Designing a minibinder against a Methanothermobacter DUF2226 domain-containing protein

Target sequence: MYMVVVFRGGPHRFHEFEEFVDDAGGLVIRKDVFSVNRGSYFLRNELRVLCVVPEAEEEKLKRTARRIKGEVERVSPGPETSEILMACLEVYDTLASTESWIEGEDLPFEGKVLERMVETELLESRKQGGSTQYRLKRD

Starting binder: MDKMKVLSLFAKGLFEVEENGKTIDIEKLSYKEYKNSPLRKYFLKELKEKTKGEKLSEIEERELFRLFKFIAQTFKDVA

In silico complex, binder last:
Amino acid sequence: MYMVVVFRGGPHRFHEFEEFVDDAGGLVIRKDVFSVNRGSYFLRNELRVLCVVPEAEEEKLKRTARRIKGEVERVSPGPETSEILMACLEVYDTLASTESWIEGEDLPFEGKVLERMVETELLESRKQGGSTQYRLKRD
Amino acid sequence: MDKMKVLSLFAKGLFEVEENGKTIDIEKLSYKEYKNSPLRKYFLKELKEKTKGEKLSEIEERELFRLFKFIAQTFKDVA
């Protein structure tokens, strides 16, 4: 099971946090850089980093963040977003192993999610006798 | 090669593009456009540096790039 977290901190030692996420089997999804300027002092950069990490790694992740003077907050994007990620990773393994078209009803996604997968070119679809079939896009 | 590792290399490539002052709308970038983009240049650099010259087939690269796009789209409105 994965959790979604936001890291906030300076950029100086961020590479240590990033390496931990990678080693833990997680993924850094987005990194936002903000500049803070007050009067005549140096412009200071702050990071806001969205990532997914296995729940089992939560305490180590928090310790790593604190060691580099950052902080981690667990966020709740909604249970659907986490479930979509997990299902997508599992479905990818299945679809990558076959050349067959698979009925949409046999996939663990709502039609709107399948439509987004087609829009991002991950899947292609065809209609077959009133139902829609899917596979990984071949081109 | 582990798909999470490949996805992380795509993310690192995108961050390097942004660090060099460019902007890519990952959600709208086709695989054909990606192949000729600075994103692929940085992705291949990260792949070479983070693996011992492991190769990724064109089919795997294409599929995992598209998986990365879908994940990025799914999380665009989070936090």
């Amino acid at each position: 099971m994965y959790m979604v977290v936001v890291f906030r901190g300076g950029p100086h030692r961020f590479h240590e946090f990033e390496e931990f996420v990678d080693d833990a089997g997680g993924l850094v999804i987005r990194k936002d850089v903000f500049s803070v300027n007050r009067g005549s002092y140096f412009l200071r950069n702050e990071l806001r980093v969205l990532c997914v990490v296995p729940e089992a790694e939560e305490e180590k992740l928090k310790r790593t963040a604190r060691r580099i003077k950052g902080e981690v907050e667990r966020v709740s994007p909604g249970p659907e977003t986490s479930e979509i990620l997990m299902a997508c990773l599992e479905v990818y393994d299945t679809l990558a192993s076959t050349e067959s078209w698979i009925e949409g009803e046999d996939l663990p996604f709502e039609g709107k999610v399948l439509e987004r997968m087609v829009e991002t070119e991950l899947l292609e679809s065809r209609k077959q006798g009133g139902s829609t079939q899917y596979r990984l896009k071949r081109d | 090669m582990d798909k999470m590792k490949v996805l992380s290399l795509f993310a690192k490539g995108l961050f390097e593009v942004e660090e060099n002052g460019k902007t890519i709308d990952i959600e709208k970038l086709s695989y054909k456009e990606y192949k000729n983009s600075p994103l692929r240049k940085y992705f291949l650099k990260e792949l070479k540096e983070k693996t011992k010259g492991e190769k990724l087939s064109e089919i795997e690269e294409r599929e995992l790039f598209r998986l990365f796009k879908f994940i990025a789209q799914t999380f665009k409105d989070v936090a």

Every structure and binding outcome here is a computed prediction, and nothing has been measured.

1. What happens when the starting binder, our first reference, takes p.Glu18Lys in helix 1, p.Ser30Thr in a loop and p.Phe70Arg in helix 4? Result: predicted affinity falls, and the edits are dropped. Binder positions 18 and 30 make little or no contact. Phe70 lies against target Ile84, Cys88, Arg116, Met117 and Leu122, whereas arginine shifts toward Thr120 and Glu121, hydrogen-bonding to their backbone. Abandoning that largely nonpolar patch is a plausible cost.

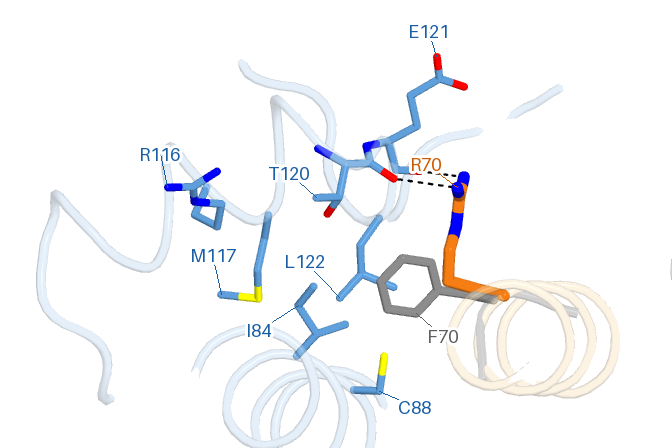
Binder edit p.Phe70Arg, old side chain gray and new orange, with target residues including Ile84, Cys88 and Glu121 in blue. Dashes in these pictures mark polar contacts in a single prediction; the description keeps to bonds found in a majority of the models.

2. What does p.Arg66Met do in helix 4? Result: predicted binding is stronger, making this the reference. Methionine keeps arginine's packing against target Glu121 and Leu122 but loses its backbone hydrogen bonds to Lys137 and Asp139. Binder Arg62 now pairs with target Glu121. An uncharged, flexible chain may cover Leu122 more comfortably.

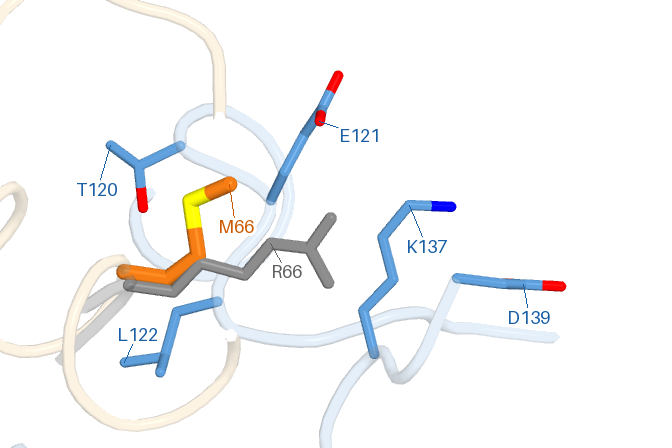
Edit p.Arg66Met beside target Glu121, Leu122, Lys137 and Asp139.

3. How does p.Phe15Trp in helix 1 fare alongside p.Phe70Leu and p.Ile71Leu in helix 4? Result: the ranking is about level, so the reference stays. Tryptophan retains target Val28 and Lys31 but loses Arg30. Both leucines keep target Cys88 while touching less than their predecessors. The contacts do not explain the tie, though all three positions remain hydrophobic.

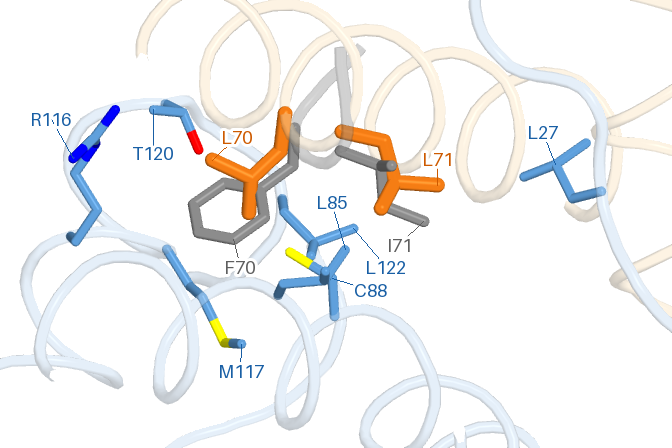
Edits p.Phe70Leu and p.Ile71Leu with target Leu85, Cys88 and Met117.

4. Where do p.Glu19Gln in helix 1 and p.Glu63Asp and p.Lys69Tyr in helix 4 take us? Result: the design ranks lower and is set aside. Neutral Gln19 gives up the salt bridge to target Lys31, and the shorter Asp63 loses one to target Arg138. Tyr69 settles against target Thr120, perhaps too little compensation.

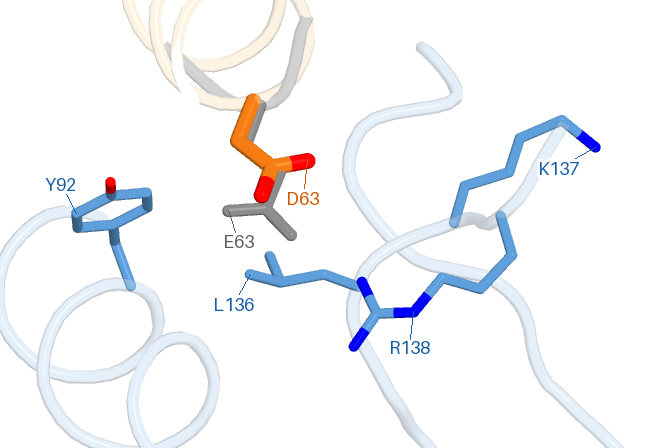
Edit p.Glu63Asp near target Leu136 and Arg138.

5. What follows from p.Lys12Arg in helix 1 with p.Ile59Leu and p.Thr74Leu in helix 4? Result: predicted affinity rises, and all three are carried forward. Arg12 keeps a salt bridge to target Glu18, though not Asp22, and position 59 still touches target Arg138. Thr74 meets only target Ile84, while leucine also reaches Thr81 and Leu85. This wider nonpolar coverage is a likely contributor, though it is not isolated.

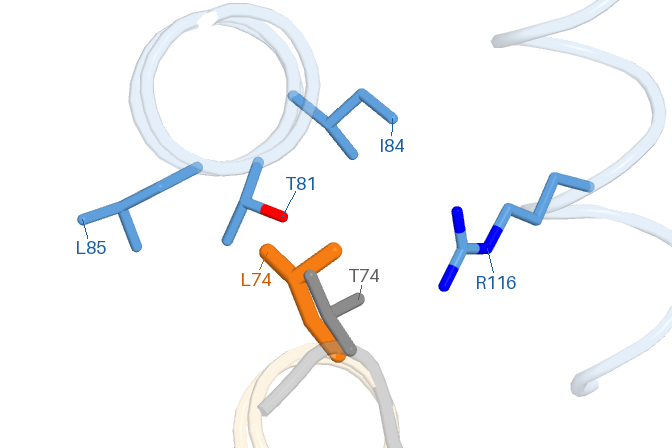
Edit p.Thr74Leu with target Thr81, Ile84 and Leu85.

6. What about p.Asn36Lys in helix 2, p.Glu63Gln in helix 4 and p.Ala79Asn at the tail? Result: predicted binding is essentially unchanged, and none is kept. Binder position 36 has no lasting contact either way. Gln63 adds a hydrogen bond to the backbone of target Lys137, while Asn79 loses alanine's backbone bond to target Arg48. These changes may cancel.

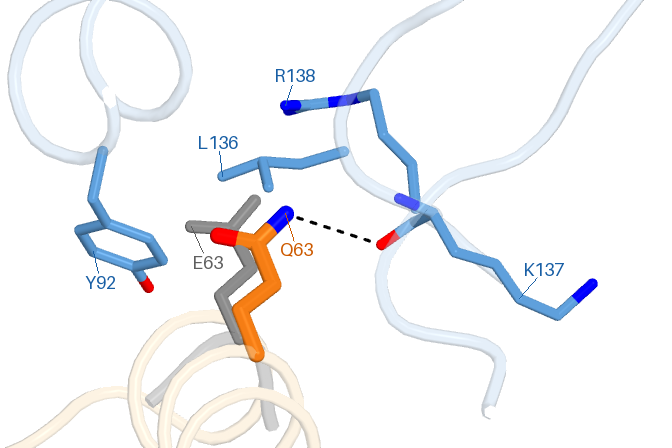
Edit p.Glu63Gln near target Leu136 and Lys137.

7. How does p.Glu63Gln behave with p.Leu64Ala and p.Ala72Met, all in helix 4? Result: the modelled interaction gets stronger, giving a new reference. Gln63 again bonds to target Lys137 and now also touches Tyr92. Ala64 trades leucine's packing on that tyrosine for a backbone hydrogen bond. Met72 reaches target Ile29, which alanine does not. Less bulk at 64 and more reach at 72 may improve the fit, but the credit cannot be divided.

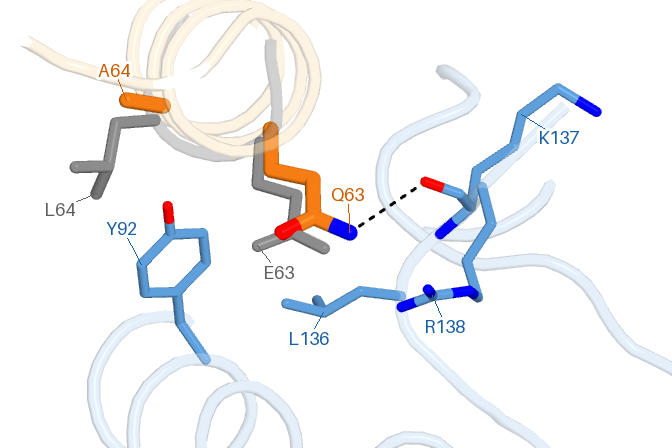
Edits p.Glu63Gln and p.Leu64Ala around target Tyr92, Leu136 and Lys137.

8. What does p.Met72Tyr make of the same helix 4 site? Result: the predicted effect is negative, so methionine stays. Tyrosine only grazes target Ile29, and helix 1 loses contacts with target Gly25 and Asp22. A rigid ring probably adapts less well here than a flexible chain.

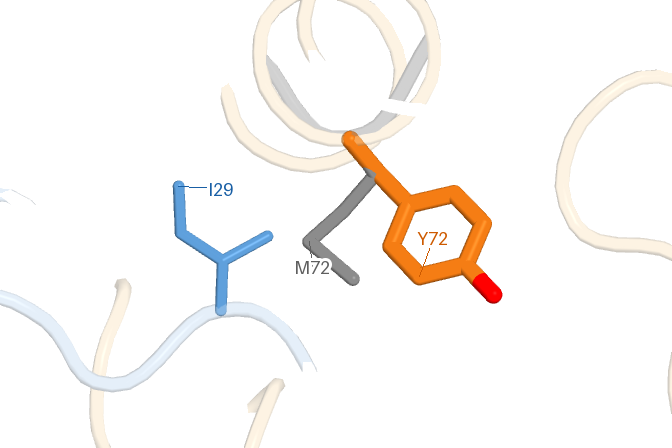
Edit p.Met72Tyr beside target Ile29.

9. What comes of p.Met4Gln in helix 1 with p.Arg62Tyr and p.Leu74Tyr in helix 4? Result: the variant ranks far lower and is discarded. In the reference, Met4 rests on target Tyr2, Gly25, Gly26 and Leu89, Arg62 pairs with target Asp139, and Leu74 covers the patch around target Ile84. No reliable bound arrangement emerges for the variant, so the damage cannot be located.

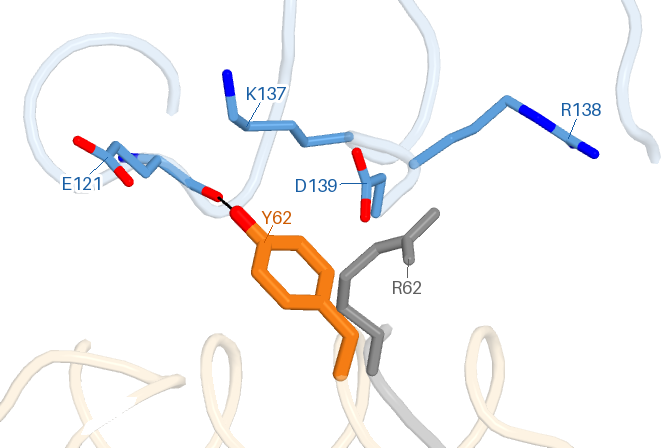
Edit p.Arg62Tyr with target Arg138 and Asp139.

10. What does one added hydroxyl, p.Phe75Tyr, do near the end of helix 4? Result: predicted affinity falls sharply, and phenylalanine is retained. Both rings sit among target Val4, Ile29, Leu50, Val52, Thr81 and Leu85, and tyrosine even adds Pro77. The contacts alone do not explain the drop. A reasonable inference is that this hydrophobic pocket cannot satisfy a buried polar group.

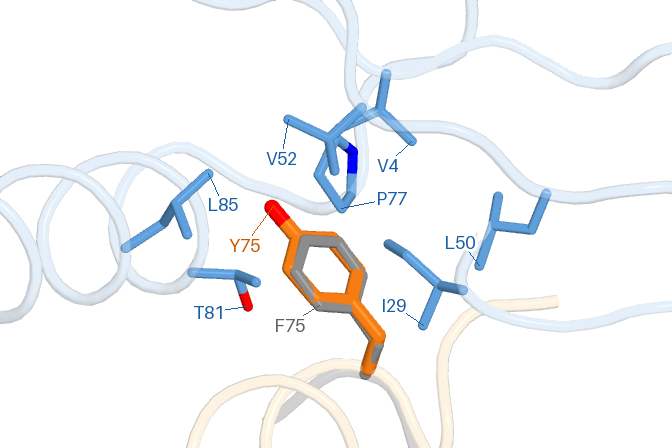
Edit p.Phe75Tyr among target Val4, Ile29, Leu50, Val52 and Leu85.

11. How does helix 4 respond to p.Arg62Pro? Result: predicted binding is weaker, and the reference stands. Arginine's salt bridge to target Asp139 shrinks to a glancing contact. Proline has no charge to offer and, lacking a backbone NH, may also disturb the helix.

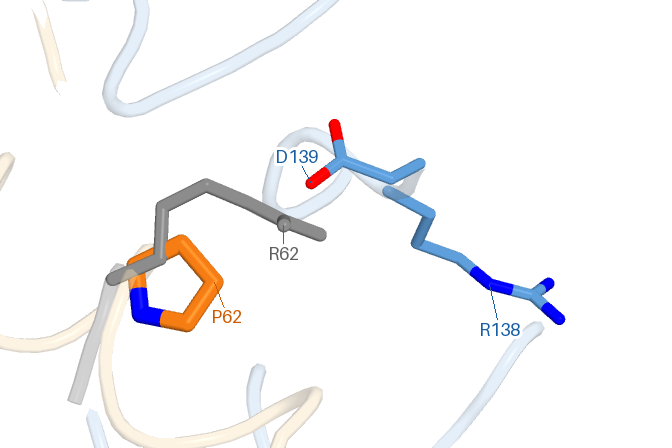
Edit p.Arg62Pro near target Arg138 and Asp139.

12. What is the effect of p.Arg12Asn and p.Phe15Thr in helix 1 with p.Ala79Gly at the tail? Result: it is strongly negative in the prediction, and the edits are rejected. In the reference, Arg12 pairs with target Asp22, Phe15 lies across target Val28, Arg30 and Lys31, and Ala79 makes backbone bonds to target Arg30 and Arg48. The variant cannot be placed with confidence. Lost charge, lost aromatic surface and a looser tail could each contribute.

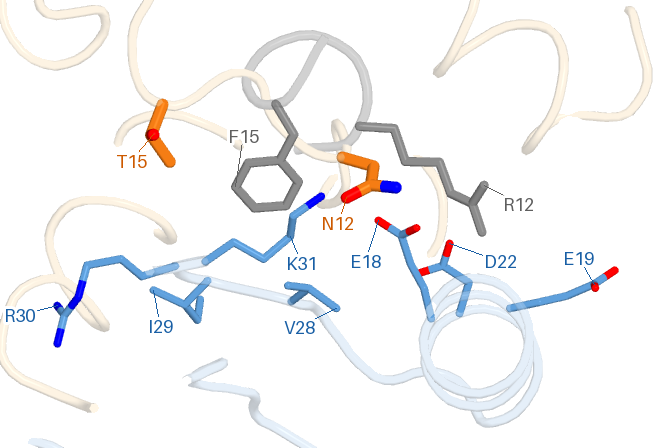
Edits p.Phe15Thr and p.Arg12Asn, overlaid on the reference's pose, with target Glu18, Asp22, Val28 and Lys31.

13. What do p.Gln63Phe, p.Leu67Ile and p.Phe75Asp do together in helix 4? Result: the modelled interaction gets much weaker, so none is adopted. Phe63 loses the hydrogen bond to target Lys137, and Ile67 keeps target Cys88 but loses Tyr92 and Leu122. Asp75 gains a salt bridge to target Arg30, yet approaches the like-charged Asp32 and vacates most of the pocket, probably the greatest cost.

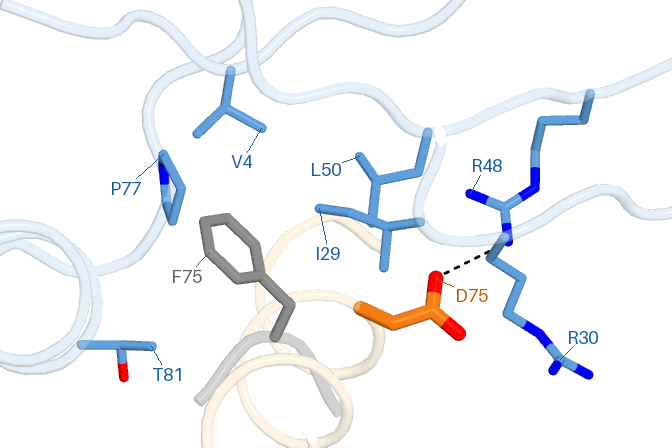
Edit p.Phe75Asp with target Ile29, Arg30 and Leu50.

14. How does p.Leu74Asn fare on its own in helix 4? Result: predicted affinity drops steeply, and leucine stays. Asparagine keeps target Ile84 and hydrogen-bonds to Arg116, but lets go of Thr81 and Leu85. Binder Phe75 also loses target Val52. One polar bond apparently cannot replace this nonpolar packing.

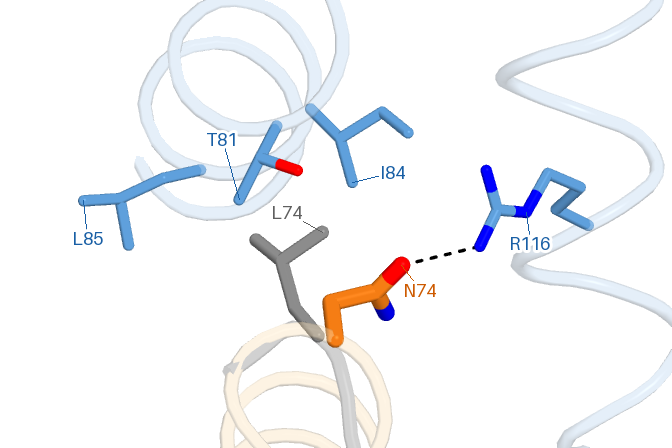
Edit p.Leu74Asn with target Thr81, Ile84, Leu85 and Arg116.

15. What happens with p.Lys3Arg in helix 1, p.Leu74Tyr in helix 4 and p.Val78Ile in the tail? Result: the design ranks much lower and is not kept. Arg3 preserves the salt bridge to target Asp93 but loses Leu89, and Ile78 loses a backbone bond to target Arg30. Tyr74 touches the same residues as leucine. These modest changes do not explain so large a fall, although Tyr74 also features in step 9.

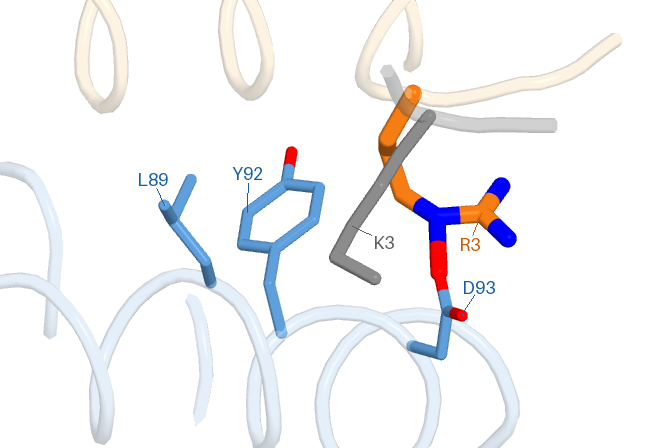
Edit p.Lys3Arg beside target Leu89, Tyr92 and Asp93.

16. Where does p.Lys3Glu in helix 1 lead when joined by p.Leu59Ile and p.Phe75His in helix 4? Result: predicted binding is far weaker, leaving the reference in place. Glu3 turns the salt bridge with target Asp93 into a meeting of like charges, and Ile59 only brushes target Arg138. His75 hydrogen-bonds to target Arg30 but loses the pocket contacts. Both repulsion and the vacated pocket probably matter.

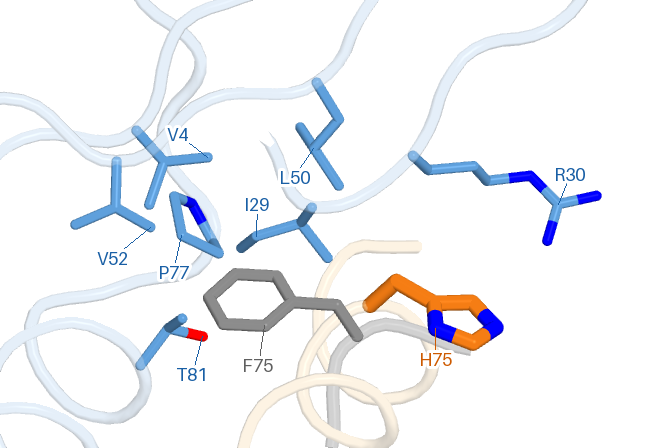
Edit p.Phe75His with target Ile29, Arg30, Leu50 and Val52.

17. What do we get from p.Met4Gln in helix 1 with p.Arg62Glu and p.Leu74Asn in helix 4? Result: the predicted effect is large and negative, and the edits are dropped. Gln4 merely skims target Tyr2, Gly25 and Gly26 and loses Leu89. Glu62 bonds to the backbone of target Asp139 but brings a like charge near it. Asn74 scarcely reaches target Thr81, and step 14 suggests that this edit alone could account for the fall.

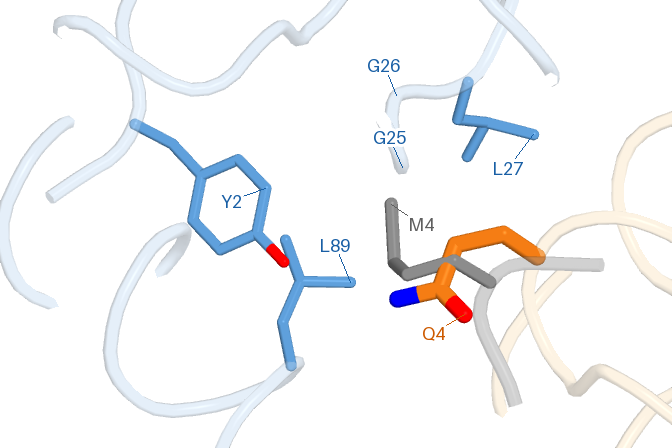
Edit p.Met4Gln near target Tyr2, Gly25, Gly26 and Leu89.

The best design is the reference from step 7, combining the edits of steps 2, 5 and 7. It ranks far above the start, with a confidently predicted interface.

Its sequence: MDKMKVLSLFARGLFEVEENGKTIDIEKLSYKEYKNSPLRKYFLKELKEKTKGEKLSELEERQAFMLFKFIMQLFKDVA

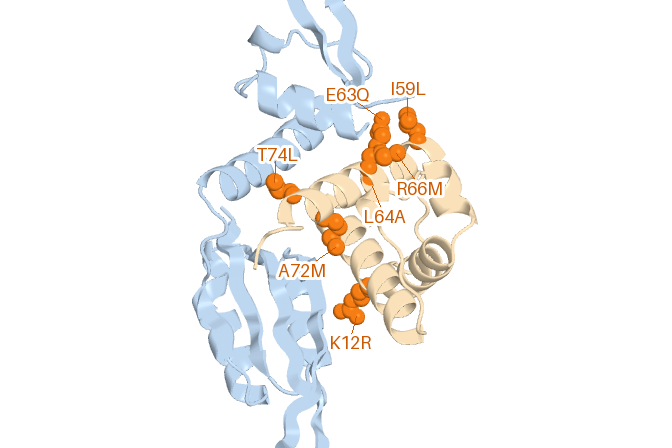
The final complex, target pale blue and binder pale orange, with side chains that differ from the start as orange spheres.

What does this target want? The predictions favor a hydrophobic face on binder helix 4, above all Phe75 in the pocket formed by target Val4, Ile29, Leu50, Val52 and Leu85, with Leu74 beside it. Single edits also support flexible methionines at binder positions 66 and 72, and arginine over proline at 62, facing target Asp139.

Other preferences rest on combined edits and are less certain. They include nonpolar side chains at binder positions 4, 15, 67, 70 and 71, and Gln63 with a small Ala64 near target Tyr92. Binder Lys3, Arg12 and Glu19 complement target Asp93, Asp22 and Lys31, while the tail's backbone bonds to target Arg30 and Arg48.

The predictions argue against polar groups at binder position 75, even one hydroxyl, and against asparagine at 74 or tyrosine at 72. Acidic residues facing target Asp93 or Asp139 also look unfavorable, as does trading nonpolar packing for a lone hydrogen bond or salt bridge.